# Fitting a minibinder to the edge of a galectin sheet

How does a small protein hold on to an exposed β-strand? Backbone groups offer hydrogen bonds, but water competes for them, and a partner must also accommodate the greasy and charged side chains nearby. Our target, a galectin from Bifurcata, poses this problem near the start of its chain.

Target sequence: MEYQLAVTDKTIKIGDGILVMGRVTPDAKRFDINLGRDRHNLLLHFNPRFETRDIVCNSKACGVWGQELRESLFPFQQGEEAKISISFDARAVTVTMPGNKEIKFPNRLGMDSAQFFSVAGDFKIKSVKFLNYYAPFAALN

Starting minibinder: MKVEELTEEVLALFYELGPNSMTIRFPRYYYEVEIDENGLVVIEVYDRETDELLTRKRYKDLLKQ

A model of the two together, with the target as the first chain:
């Protein structure tokens, strides 16, 4: 997969947050966001698919995909801006999407930190922020 | 956006995210940014079709106030 953005060796711990803002392309078919130790060990593969209008989530361990979980909740629109946030704890990864819609995906690998983050596909990134100790009331300048 | 402005935005993103390595791809160019063994930020711009290195710059420090 050709990444639009990939970062490595940045530690993201339980309690940290990732905020992604961008625009779904007008002809979007799919995009994905990954979080894990590396490309072969993902605690989250988050894959909205416009062709089927569902969100496929999975894990990857030692290069092997786990069982897909599909969500019919689909708060994305082709051509629109989207704000996506990701955080995790020992039990689950939480993804917040447009309209304050939320998906929880189990933390199958038992990861308490990640070092790899990527975005690929039909989503044009405008900004990404890594937020230490995710605090919804913290002032950002 | 001109390549010089885009390069500044890519560098700013690298400092904001704080990784040791980052790749970002645009329609005409892609960037490889990393911290070398001397602690310098090395930013390289490549042509997307030919993989030709177009520029390489090194930055010692980018301080925020």
């Amino acid at each position: 997969m050709e990444y639009q953005l990939a970062v490595t060796d940045k530690t993201i711990k339980i309690g940290d947050g990732i905020l992604v803002m961008g625009r779904v392309t007008p002809d979007a078919k799919r995009f994905d966001i990954n979080l894990g130790r590396d490309r072969h060990n993902l605690l989250l593969h988050f894959n909205p698919r416009f062709e089927t209008r569902d969100i496929v989530c999975n894990s990857k361990a030692c290069g092997v995909w786990g069982q897909e979980l599909r969500e019919s909740l689909f708060p994305f629109q082709q051509g629109e801006e989207a704000k996506i946030s990701i955080s995790f704890d020992a039990r689950a990864v939480t993804v917040t999407m447009p309209g304050n819609k939320e998906i929880k995906f189990p933390n199958r690998l038992g990861m308490d930190s990640a070092q790899f983050f990527s975005v690929a596909g039909d989503f044009k990134i405008k900004s990404v922020k890594f937020l230490n100790y995710y605090a919804p009331f913290a002032a950002l300048n | 956006m001109k390549v010089e402005e885009l390069t500044e935005e890519v560098l700013a993103l690298f400092y904001e995210l704080g990784p040791n390595s980052m790749t970002i791809r645009f329609p005409r160019y892609y960037y490889e940014v990393e911290i070398d063994e001397n602690g310098l930020v090395v930013i390289e711009v490549y042509d997307r079709e030919t993989d030709e290195l177009l520029t390489r710059k090194r930055y010692k420090d980018l301080l925020k106030q």

The binder's first strand pairs with the target's Gln4, Ala6 and Thr8, while its helix reaches the target's Val128, Lys129 and Phe130. All structures and outcomes here are computed, and none has been checked by experiment. Each variant is compared with the working design, the best so far.

## 1. N20K+S21W

Does N20K+S21W reduce binding? No, it is predicted to increase it, and both mutations carry forward. Binder Lys20 loses asparagine's backbone bond to target Thr8 but still rests against target Asp9, whose charge may suit it. Binder Trp21 keeps its own backbone bond to Thr8 and adds packing there, while binder Glu16 gains a salt bridge to target Lys129. Neither mutation can be credited alone.

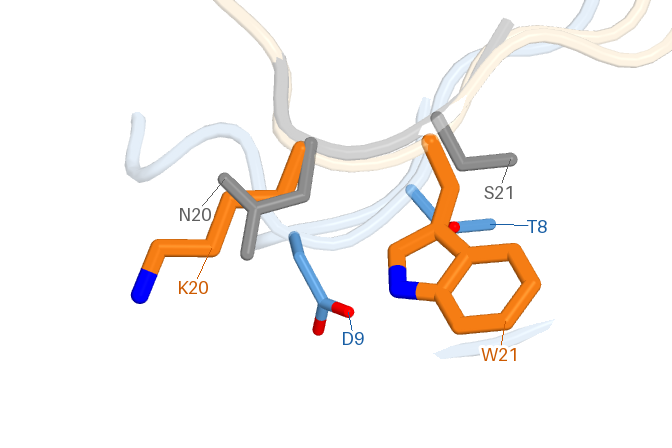
N20K+S21W beside target Thr8 and Asp9, with old side chains gray, new ones orange and target residues blue. Each close-up shows one of several predicted models, with close polar atoms joined by dashes; only those that persist from model to model count as bonds in the text.

## 2. E16H+G18A

Should E16H+G18A raise or lower affinity? It is expected to lower it sharply, leaving no reliable pose. Histidine replaces the acid that paired with target Lys129. Binder Gly18 only grazes target Lys10, so any cost of alanine may lie in restricting the loop.

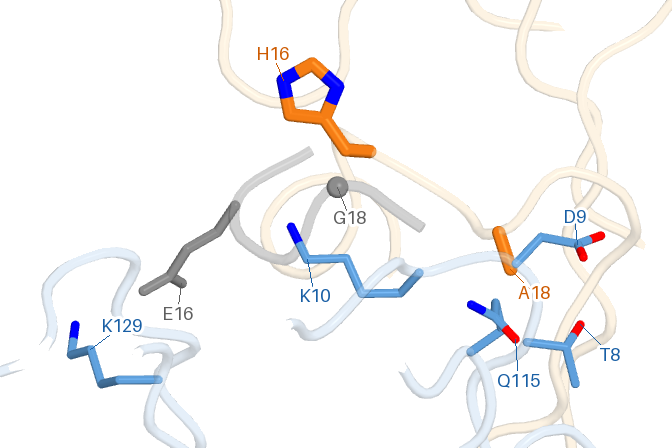
E16H+G18A laid onto the working design's pose, near target Lys10 and Lys129.

## 3. P19D+W21N+F26Q

Does P19D+W21N+F26Q affect binding? It seems to: predicted binding weakens greatly, and the binder cannot be placed with confidence. Binder Pro19, Trp21 and Phe26 normally cover the target's Val7, Thr8, and Met1 and Tyr3, respectively. Making all three polar plausibly sacrifices nonpolar burial.

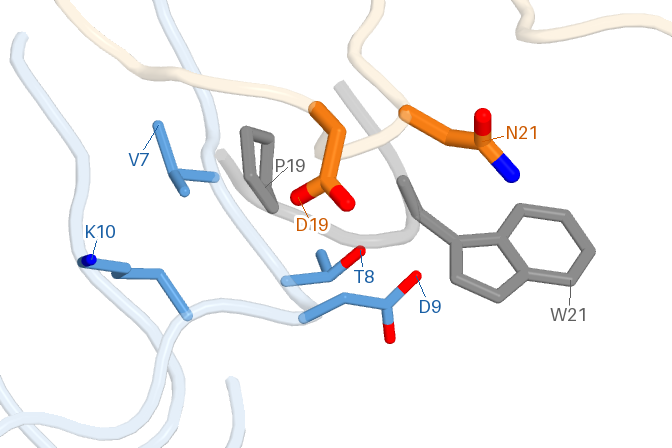
W21N and P19D beside target Val7 through Lys10.

## 4. M1S+K20H

How does M1S+K20H bind compared with the working design? Far more weakly in the prediction, with no settled arrangement. Serine shortens the side chain that touched the target's own Met1, and mostly neutral histidine replaces the positive charge beside target Asp9. Either loss could matter.

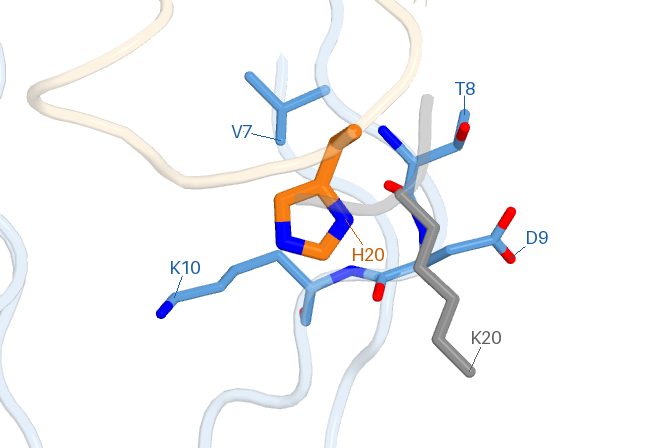
K20H near target Thr8 and Asp9.

## 5. P19D+W21G

Does P19D+W21G reduce binding? Yes, the predicted loss is large, and the docking becomes uncertain. Aspartate puts a charge where proline met the target's nonpolar Val7, and glycine removes the ring lying on target Thr8. This design cannot separate those effects.

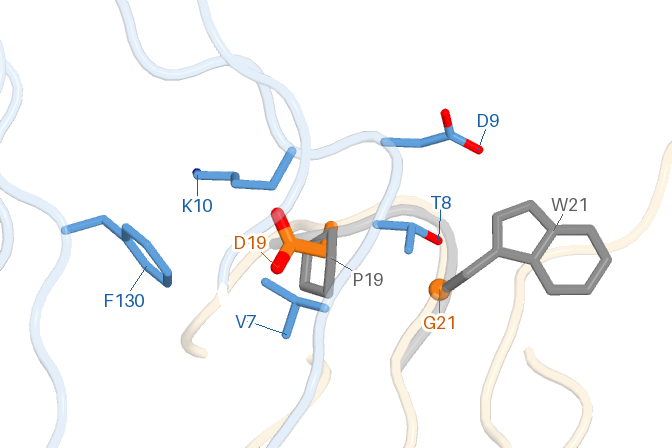
P19D+W21G overlaid on the working design's pose, near target Val7 and Thr8.

## 6. P19N+K20L

Is P19N+K20L likely to enhance affinity or reduce it? We expect a steep reduction, as no dependable complex emerges. The binder gives up both the proline against target Val7 and the charge beside target Asp9. Asparagine may also loosen a loop that proline stiffened.

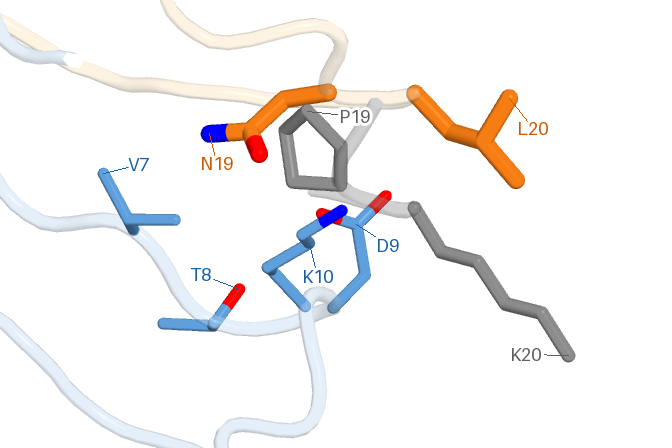
P19N+K20L alongside target Val7 and Asp9.

## 7. L17R+I24A

Does L17R+I24A make a difference? Apparently so: modelled binding is much weaker, with no clear pose. Binder Leu17 normally nestles against target Val128 and Phe130, and binder Ile24 against target Tyr3 and Leu5. Arginine's charge probably suits this greasy surface poorly, and alanine would cover less of it.

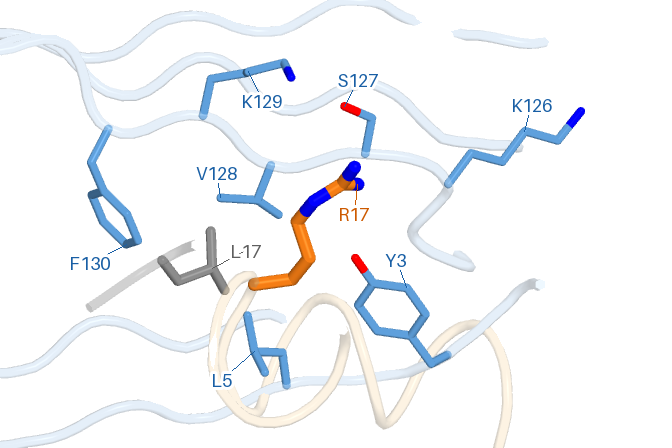
L17R superimposed on the working design's pose, near target Val128 and Phe130.

## 8. E9K+P19A+Y59F

How does E9K+P19A+Y59F compare? It is predicted to bind far more weakly, and its position is unresolved. Binder Glu9 only brushes target Met1, and binder Tyr59 makes no lasting contact. Suspicion again falls on losing proline against target Val7, though the other mutations could contribute.

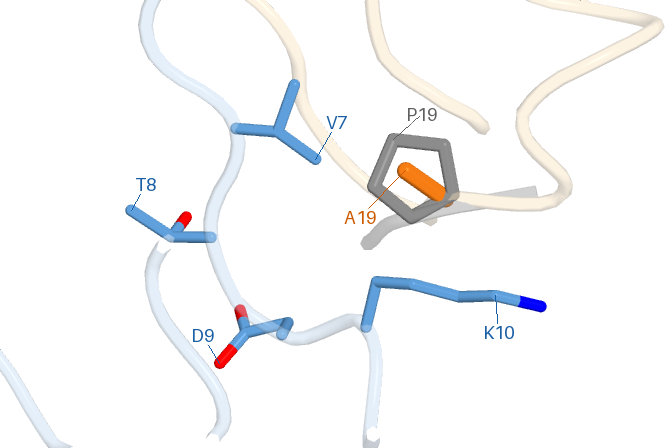
P19A next to target Val7 and Thr8.

## 9. W21G+L63Q

Does W21G+L63Q reduce binding? No, predicted binding rises greatly, and this becomes the working design. Binder Gly21 loses tryptophan's packing but keeps the strand pairing with target Thr8 and adds a hydrogen bond from its backbone to that residue. Binder position 63 stays off the interface. Binder Glu9 now leans on target Met1, while binder Glu16 and Leu17 let go of target Lys129 and Val128, respectively.

Glycine may let the strand settle better, although its effect is not isolated. Its acceptance here suggests that P19D was the trouble in design 5.

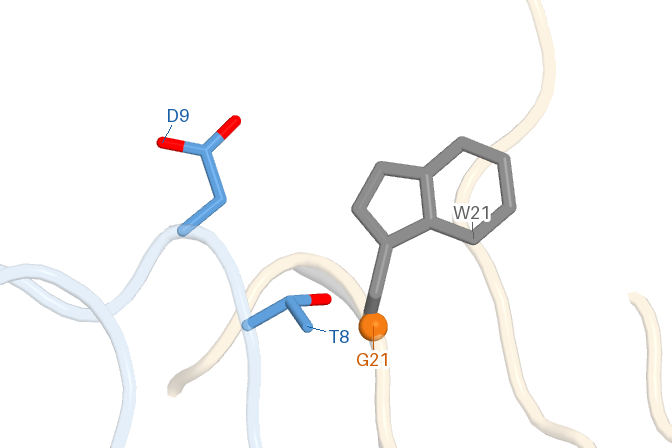
W21G beside target Thr8 and Asp9.

## 10. E9K+F26L+E49K

Will E9K+F26L+E49K enhance affinity or reduce it? It is expected to do neither, so the working design stands. Binder Lys9 still touches target Met1, and binder Leu26 covers target Met1 and Tyr3 as phenylalanine did, suggesting that a ring is dispensable here. Binder position 49 remains out of contact, while binder Leu17 picks up target Leu5.

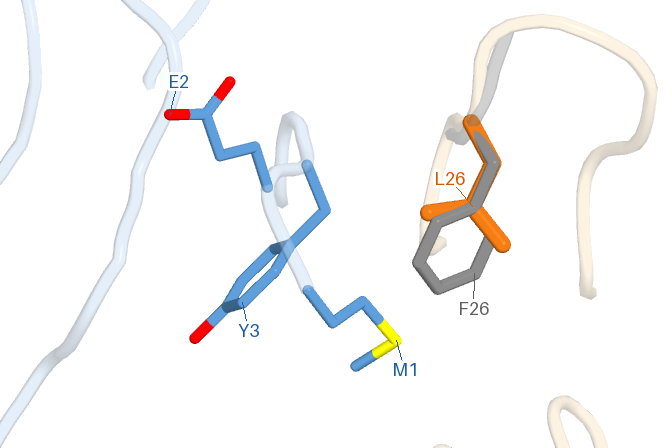
F26L with target Met1, Glu2 and Tyr3.

## 11. E9L+M22H+R25L

Does E9L+M22H+R25L alter binding? It appears to: computed binding falls steeply, without a trustworthy pose. Polar histidine may be a poor substitute for methionine against target Leu5 and Val7. Binder Glu9 had touched target Met1, and binder Arg25 had paired with target Gln4 through its backbone, so the leucines could also share the blame.

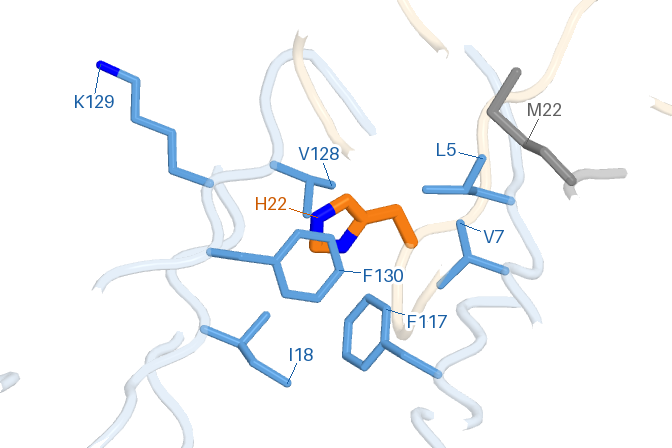
M22H laid onto the working design's pose, near target Leu5 and Val7.

## 12. L17I+F26Y

How does L17I+F26Y fare against the working design? It binds much more weakly in the model. Binder Ile17 keeps leucine's contacts with target Lys10 and Phe130 and adds target Val7 and Val128, but binder Tyr26 holds only target Tyr3, losing Met1. Despite gains elsewhere, binder Glu9 and Leu13 leave target Met1 and Tyr3, and binder Lys20 loses a backbone bond to target Thr8. Small changes of shape may be shifting the whole interface.

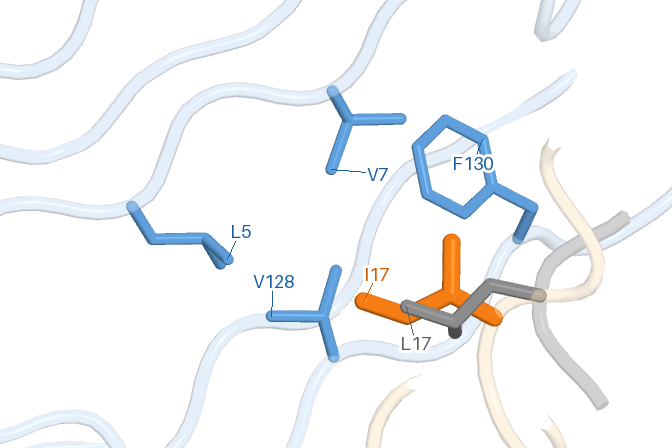
L17I among target Leu5, Val7, Val128 and Phe130.

## 13. V3L+V45A+D61N

Does V3L+V45A+D61N weaken binding? No, it is predicted to strengthen it, and all three mutations are kept. They sit in the binder's helix, third strand and a loop, and none touches the target consistently before or after. The contacts do not explain this gain.

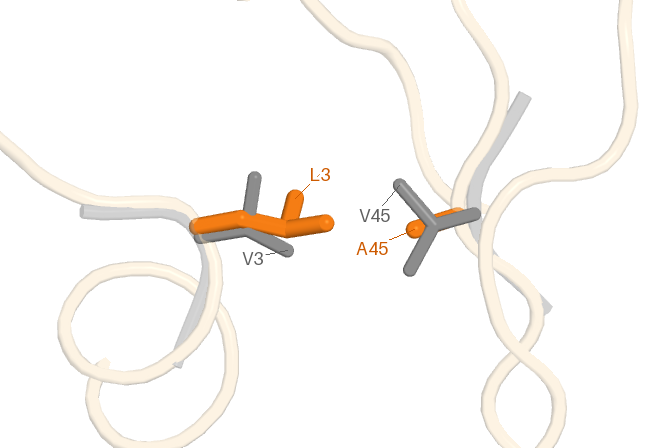
V3L and V45A, with no target residue close enough to draw.

## 14. P19A+F26L

Should P19A+F26L help affinity or hurt it? It is expected to hurt it badly. Binder Ala19 merely skims target Val7, where proline packed, and binder Leu26 hardly reaches target Tyr3. Binder Glu9, Leu13 and Lys20 lose the same contacts as in design 12. Since design 10 tolerates F26L, alanine is the likelier culprit, though the backgrounds differ.

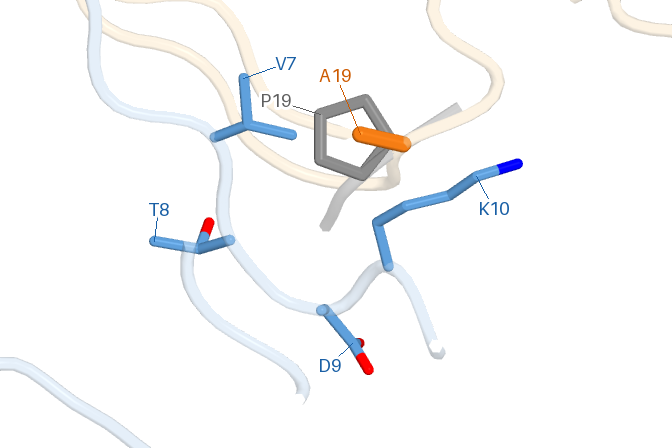
P19A near target Val7 through Lys10.

## 15. T23I+Y46F

Does T23I+Y46F affect binding? It doesn't appear to in the prediction, and the working design stays. Like threonine, binder Ile23 pairs with target Ala6 through its backbone, which may explain why either β-branched residue serves. Binder position 46 makes no persistent contact either way.

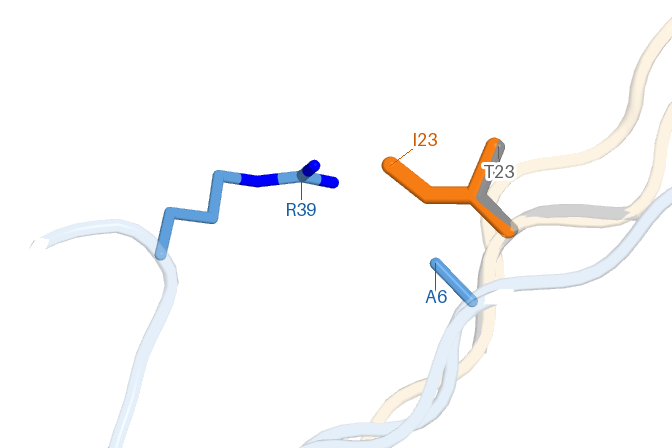
T23I near target Ala6 and Arg39.

## 16. L13F+R25E+F26M

How well does L13F+R25E+F26M bind by comparison? Far more weakly, the model predicts, with no convincing placement. Binder Leu13 and Phe26 both lie against target Tyr3, so reshaping them together may spoil that fit. Glutamate could keep arginine's backbone bond to target Gln4, but brings a like charge near target Glu2.

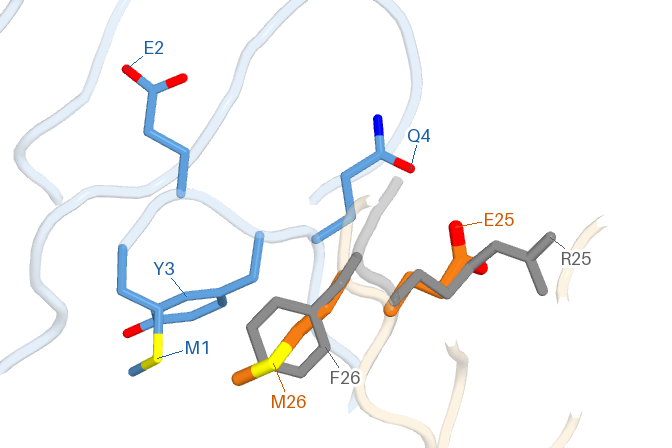
R25E and F26M overlaid on the working design's pose, near target Met1 through Gln4.

## 17. L13F+L17Y+I24A

Does L13F+L17Y+I24A reduce binding? Yes, predicted binding drops heavily, and no pose is credible. Bulky rings replace the leucines that met target Tyr3 and Phe130, while alanine trims the side chain against target Tyr3 and Leu5. Crowding and a cavity are both plausible causes.

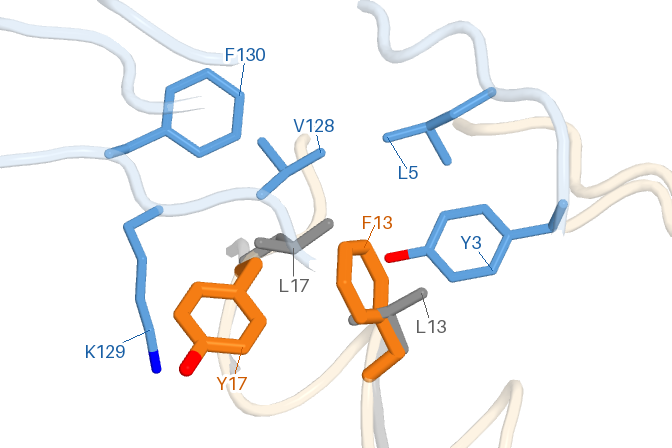
L17Y and L13F laid onto the working design's pose, near target Tyr3 and Phe130.

## What does this target want?

The best overall is design 13, which carries V3L+N20K+S21G+V45A+D61N+L63Q relative to the start. It is predicted to bind far better than the start, with a confidently modelled interface.

Final sequence: MKLEELTEEVLALFYELGPKGMTIRFPRYYYEVEIDENGLVVIEAYDRETDELLTRKRYKNLQKQ

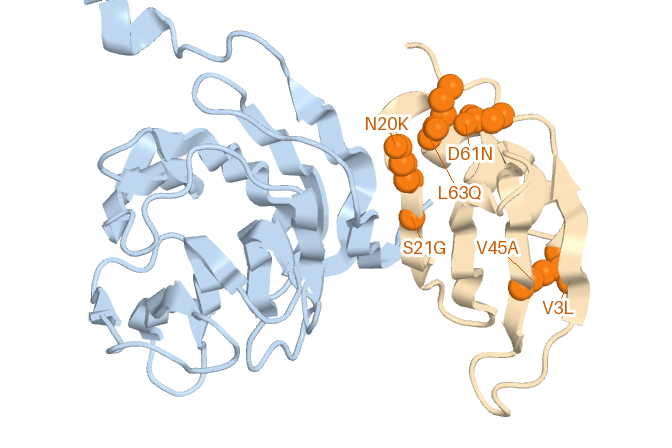
The final complex, with the target pale blue, the binder pale orange and side chains that differ from the start as orange spheres.

The predictions favor a binder strand, positions 20 to 25, whose backbone pairs with target Gln4, Ala6, Thr8 and Asp9. Its best version has lysine at 20, beside the target's acid, and glycine at 21, while 23 accepts threonine or isoleucine.

Around that strand, they favor closely fitted nonpolar side chains: binder Pro19 on target Val7, binder Met22 and Ile24 around target Leu5, binder Leu13 on target Tyr3, and binder Leu17 on target Phe130. Binder Phe26 covers target Met1 and Tyr3, with leucine tolerated in one setting.

They disfavor replacing binder Pro19 or Leu17, shrinking Ile24, enlarging Leu13, or putting polar groups at 22 or 26. Because those mutations all come in combinations, each warning remains an inference.